Biochemist: A helical methionine sits at the centre of this site on tetratricopeptide repeat protein 1 from Amblyomma.

The target, possibly one domain of the protein, is: MASSPKSEGMAVTEDSTEVSQEKLQSTDHPTDSENVEGDEEEDLYIIDEEELEKLEKTMNDEERKSRKERALKLKAEGNVSFKTGQYADAMESYTEALRICPLSSSAERSILYSNRGATWARLEKKKVAIKDCTKAIELNPSYLKPILKRAQLYKETNNLDDALKDYQRVLELDPSIGEARHACMVSLSEI

The starting 87-residue minibinder is: SAAATAEIEAYYAAFAHVEKNPSLLPTLREPLLKFQRHFLKEKKEDEESDDEEEDPEERAERARDRERYLAAIEDILARLDRLEASL

Backbone model:
Amino acid sequence: MASSPKSEGMAVTEDSTEVSQEKLQSTDHPTDSENVEGDEEEDLYIIDEEELEKLEKTMNDEERKSRKERALKLKAEGNVSFKTGQYADAMESYTEALRICPLSSSAERSILYSNRGATWARLEKKKVAIKDCTKAIELNPSYLKPILKRAQLYKETNNLDDALKDYQRVLELDPSIGEARHACMVSLSEI
Amino acid sequence: SAAATAEIEAYYAAFAHVEKNPSLLPTLREPLLKFQRHFLKEKKEDEESDDEEEDPEERAERARDRERYLAAIEDILARLDRLEASL
């Protein structure tokens, strides 16, 4: 049972999911290291939106609201796990939240995908982290956090043109981000 | 801070590149003007209000870094004006 007293309001806000960088044992799947792109373990986290859409057509507003509330509770649990370095637990919480959060709740789903992307990044699963960040951005193109995270991931995976595009978008939204200012000026020196 | 130093070095490297490639002059000036406006707005906001939850030393370091950014931007914008006039 997690008993951490640090249920800081930042952890439950839309923007607060960055904490320690502890690696989880579940990233050391018994499969060989030659699994370079999405492996079968990552398939366990796929969100079946078609099935969710079908289910939601049979729901009234109270059922939909109840599922949204449950998803937000799972998000809060995931945030606690993330802050304490329990990334496998955070991944489970965010994934379960995504499977019940109404498809029409785009803002909440965007936050969940952003948080799960950050969790994948802590687990060193950069390709799937980029996919989750991308989904968060599609749901909310002005949500800074996944754009910045994706820029960092693109830079780390040597996708420098894509990184620059994301850093430029970050600066359009918030010029206070020094990392983005720096990256854009370095890139200018190289054209 | 070390981050501010690295960023300012990138500003001057970009200027040196524009000296050799003057067609890029607007490409450097435009973002620097945007950064300048941002830092001036931040300065005014910090002077007009306090965030009591913010660590005073972090606030002071932000102010010191901001003055370094503004000085560098002003210097480079002036250099760009002179370069443009020489074209």

How do they meet?

Structural biologist: Nothing here is assayed; the structures and all binding effects are a model's predictions. That methionine is the target's Met185, surrounded by the binder's Tyr11 on helix 1 and Leu28, Pro31 and Phe35 on helix 2. Residues numbered above 87 are the target's; all others I name are the binder's. Each step modifies the best design so far, the incumbent, and is compared with it.

Biochemist: What do Y11Q, H17L and T27L do?

Structural biologist: Predicted affinity is about unchanged, so the start remains the incumbent. Gln11 touches Met185 as the tyrosine does. Leu17 keeps Ser189 but loses Leu188 and the histidine's hydrogen bond to the Ile191 backbone, while Leu27 only grazes Leu188.

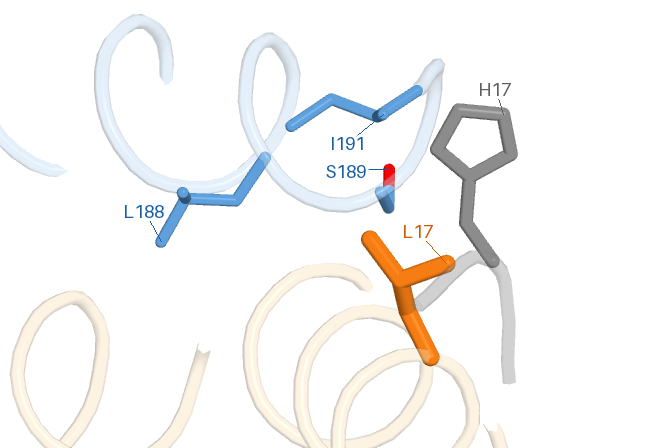
H17L beside target Leu188, Ser189 and Ile191, with the old side chain gray, the new orange and target residues blue. Only one of the repeated predictions is pictured each time, with dashes for its possible hydrogen bonds; the text goes by what most predictions agree on, which may be fewer bonds.

Biochemist: And A3E, A6D and A16E, on helix 1?

Structural biologist: Predicted binding holds level, and the swaps are dropped. Position 6 brushes His182 either way and the others have no lasting target contact, so the added charges probably face solvent.

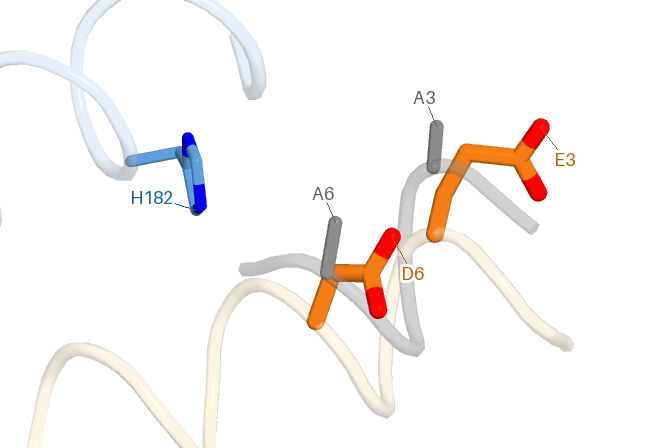
A6D and A3E, with target His182.

Biochemist: What about H17K?

Structural biologist: It is predicted to bind better and becomes the incumbent. Lys17 keeps the backbone hydrogen bond to Ile191 and now lies against that residue, while Ala10 gains Met185 and Ala14 gains Leu188. A long, flexible, positive side chain may suit this end of the target chain.

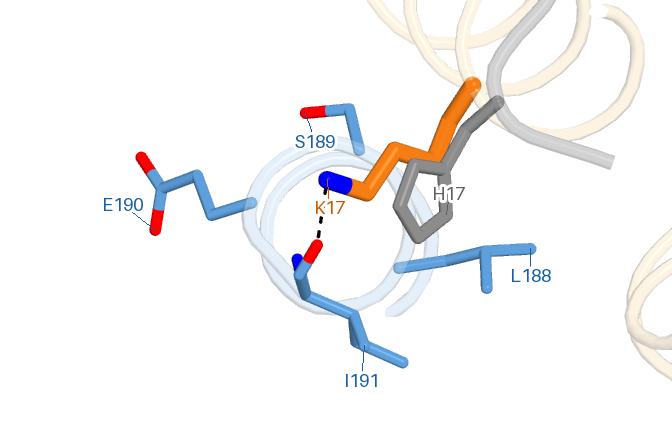
H17K beside target Leu188, Ser189, Glu190 and Ile191.

Biochemist: How do E7Y, A14M and H38L fare?

Structural biologist: Predicted affinity falls sharply. The swaps replace Glu7, which forms a salt bridge with Arg181, the small Ala14 against Leu188, and His38 on the loop at Pro175 and Ser176. The variant cannot be placed reliably, so its contacts are unknown.

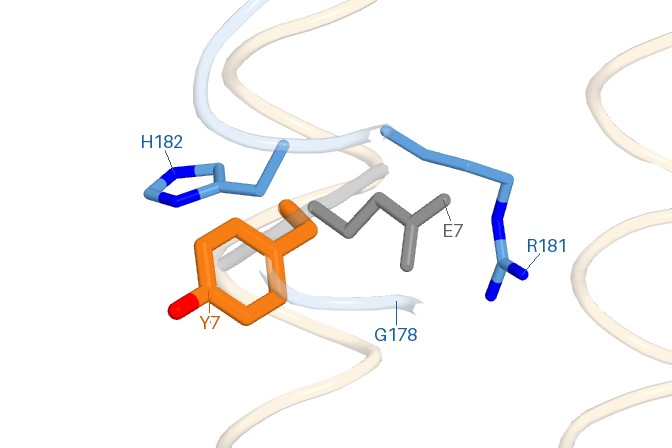
E7Y laid onto the earlier design's pose, with target Gly178, Arg181 and His182.

Biochemist: And E7T alone?

Structural biologist: It is predicted to bind far worse. Thr7 still touches His182, but it is short and neutral, and the Arg181 salt bridge disappears. Losing that pairing with nothing to compensate is the likely cost.

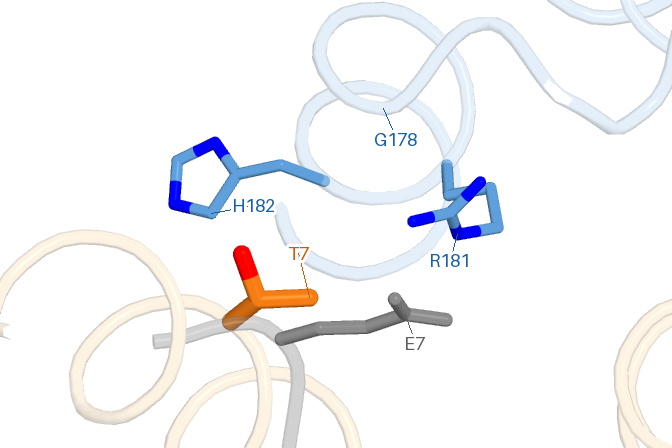
E7T near target Gly178, Arg181 and His182.

Biochemist: What comes of Y11M, P31F and K34I?

Structural biologist: Predicted affinity rises, and all three join Lys17 in the incumbent. Where proline meets only Met185, Phe31 also reaches Leu164, Gln168, Leu171 and Cys184. Ile34 adds contact with Leu171, and Met11 stays on Met185. Covering this largely hydrophobic patch plausibly helps, though no swap is isolated.

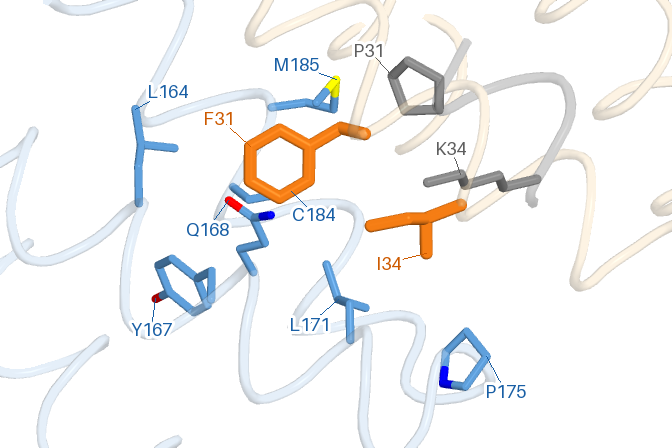
P31F and K34I, with target Leu164, Gln168, Leu171, Cys184 and Met185.

Biochemist: What about E7D, A10N and F35M?

Structural biologist: That variant is predicted to bind far worse and has no trustworthy placement. Aspartate shortens the reach toward Arg181, asparagine puts polarity where Ala10 meets Met185, and methionine replaces a ring touching Leu171, Arg181, Cys184 and Met185. Any could be responsible.

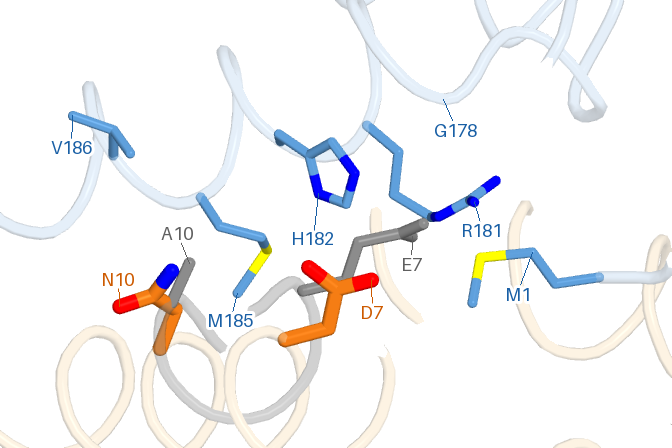
E7D and A10N, with target Arg181, His182, Met185 and Val186.

Biochemist: And M11F, L28Y and, on helix 3, Y69W?

Structural biologist: Predicted affinity falls steeply, leaving the bound arrangement uncertain. In the incumbent, Met11 and Leu28 share Met185, while Tyr69 skims Arg181. All three grow, so crowding is one possible explanation.

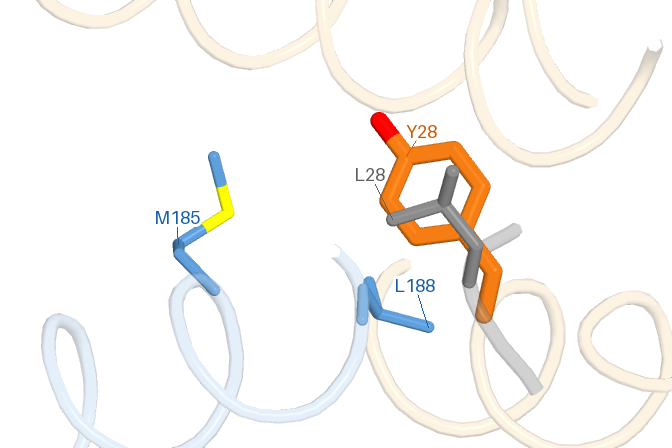
L28Y with target Met185 and Leu188.

Biochemist: What does F31Y do?

Structural biologist: It is predicted to bind far worse. Tyr31 gains a hydrogen bond to Gln168 but loses Leu164, and Ala10 leaves Met185. Burying a hydroxyl in this patch may cost more than the bond repays.

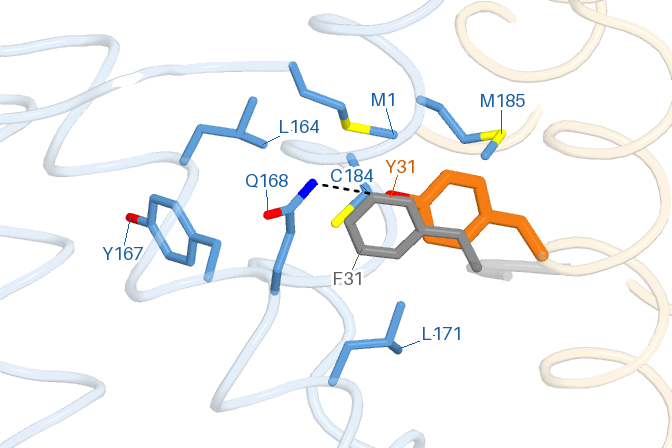
F31Y among target Leu164, Gln168, Leu171, Cys184 and Met185.

Biochemist: How about M11F, K17H and F31P?

Structural biologist: Predicted affinity stays about the same, and the incumbent stands. Phe11 holds Met185, while Pro31 gives up the rest of the phenylalanine's patch. His17 hydrogen-bonds to the backbones of Ser189 and Ile191, and Ala14 bonds to Ser189. These may compensate, but the contacts don't fully explain the tie.

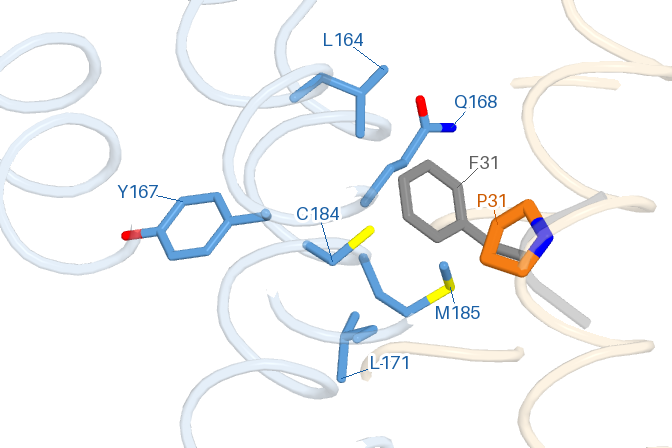
F31P among target Leu164, Gln168, Leu171, Cys184 and Met185.

Biochemist: And the step with K17N, L28K and Y69R?

Structural biologist: Predicted affinity falls a long way. Asn17 loses the Ile191 bond, Lys28 loses Met185, and Arg69 brings positive charge close to Arg181. Each looks unfavorable, but their effects can't be separated.

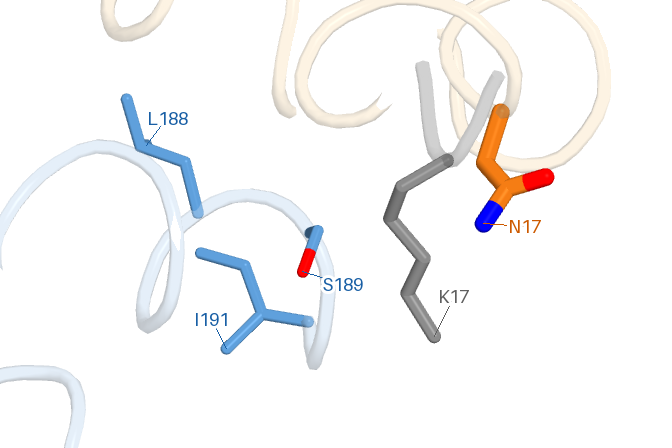
K17N with target Leu188, Ser189 and Ile191.

Biochemist: What happens with A6G?

Structural biologist: It is predicted to bind about equally, so alanine stays. Either residue only brushes His182, suggesting that the methyl group contributes little to the interface.

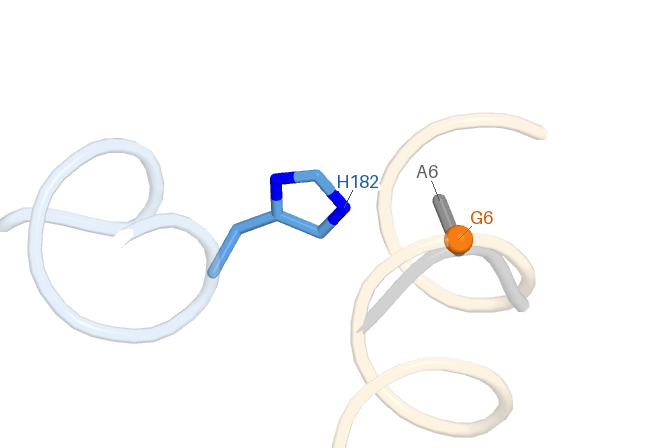
A6G near target His182.

Biochemist: What about E7I, A10P and E30W?

Structural biologist: There is little predicted change, and none is kept. Ile7 loses the salt bridge, Pro10 touches Val186 as well as Met185, and Trp30 lies against Gln168 and Glu172. Glu30 hydrogen-bonds to Gln168 but sits near the like-charged Glu172, so relieving that repulsion and adding surface might offset the lost bridge.

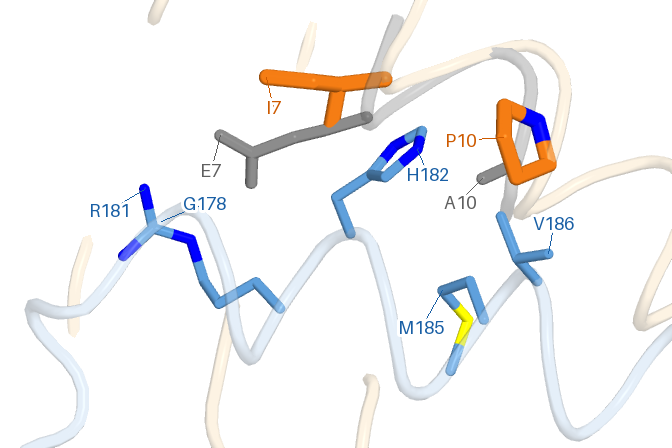
A10P and E7I, with target Arg181, His182, Met185 and Val186.

Biochemist: And A14W?

Structural biologist: It is predicted to bind far worse, with no dependable bound structure. Ala14 sits directly against Leu188, and there is probably no room for an indole ring between the helices.

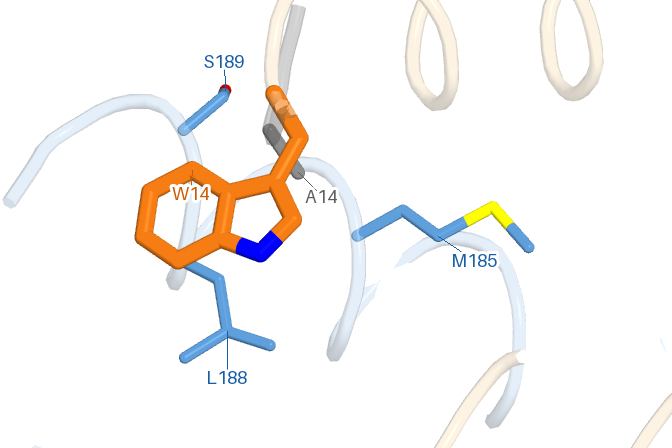
A14W with target Met185, Leu188 and Ser189.

Biochemist: How does L28N fare?

Structural biologist: Predicted affinity falls heavily. Leucine spans Met185 and Leu188, whereas asparagine keeps only Leu188. A polar amide seems a poor partner for these greasy side chains.

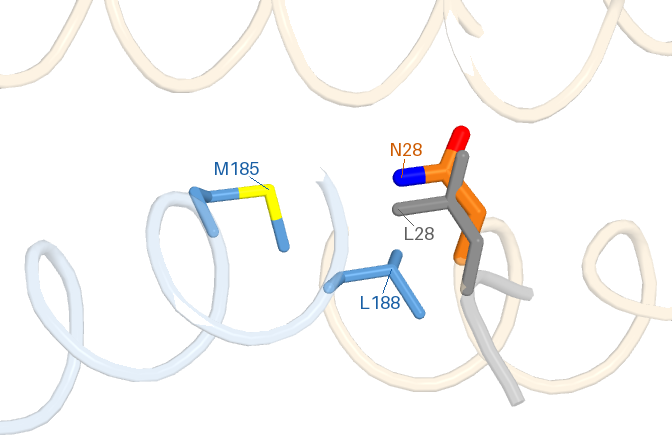
L28N with target Met185 and Leu188.

Biochemist: What do K17P, L24I and F39D give?

Structural biologist: The design is predicted to bind worse. Pro17 loses the Ile191 bond and may distort helix 1. On helix 2, Ile24 adds contact with Ile191, and Asp39 trades the ring's contact with Arg181 for a salt bridge. Those gains apparently don't cover the losses.

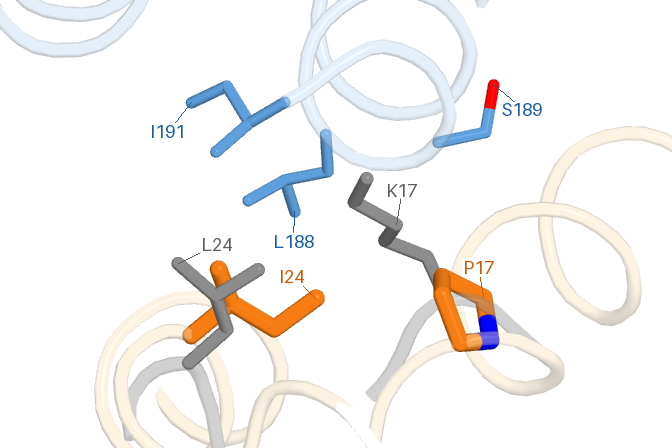
K17P and L24I, with target Leu188, Ser189 and Ile191.

Biochemist: And E7L, K17L and F35Y?

Structural biologist: Predicted affinity falls greatly, and no credible complex emerges. Leucine side chains can form neither the Arg181 salt bridge nor the Ile191 hydrogen bond, and Tyr35 adds a hydroxyl to a ring that otherwise rests against Leu171 and Met185. The blame could be shared.

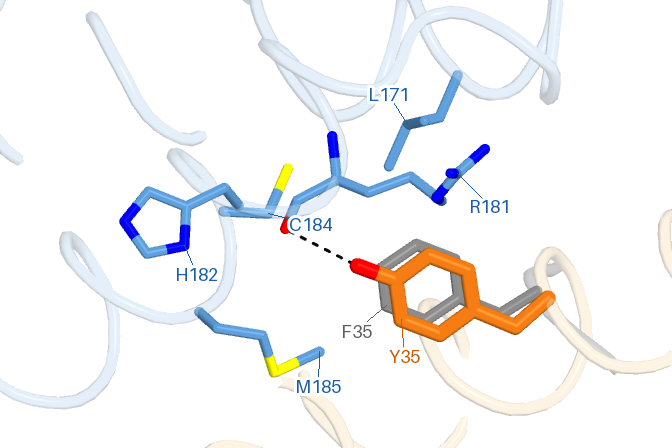
F35Y with target Leu171, Arg181, Cys184 and Met185.

Biochemist: What about L28E?

Structural biologist: It is predicted to bind far worse, and its position on the target is unresolved. Placing a charge where leucine covers Met185 and Leu188 is probably costly, consistent with the asparagine and lysine variants.

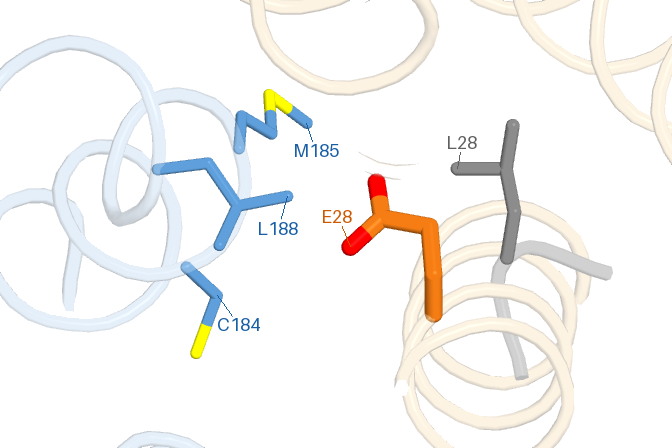
L28E with target Cys184, Met185 and Leu188.

Biochemist: Which design comes out best overall?

Structural biologist: The incumbent carrying Y11M, H17K, P31F and K34I, which is predicted to bind far better than the start through a confidently modelled interface.

Its sequence is: SAAATAEIEAMYAAFAKVEKNPSLLPTLREFLLIFQRHFLKEKKEDEESDDEEEDPEERAERARDRERYLAAIEDILARLDRLEASL

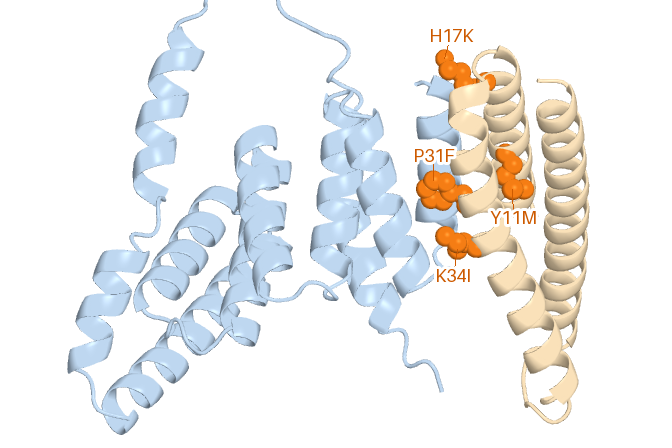
The whole final complex, target pale blue and binder pale orange, with side chains that differ from the start as orange spheres.

Biochemist: So what does this target want from a binder?

Structural biologist: The predictions favor a hydrophobic face around Met185, Leu188 and Leu171, built from Met11, Leu28, Phe31, Ile34 and Phe35, with a small residue at 14. At the edges they favor Glu7 pairing with Arg181 and a hydrogen-bond donor, such as Lys17, reaching the Ile191 backbone. Neither Glu7 nor Phe31 appears indispensable, since each is replaced in a combined step that ties.

The single swaps show most clearly what the predictions disfavor: polarity or charge at 28, a hydroxyl on the ring at 31, tryptophan's bulk at 14, and losing the Glu7 salt bridge without compensation.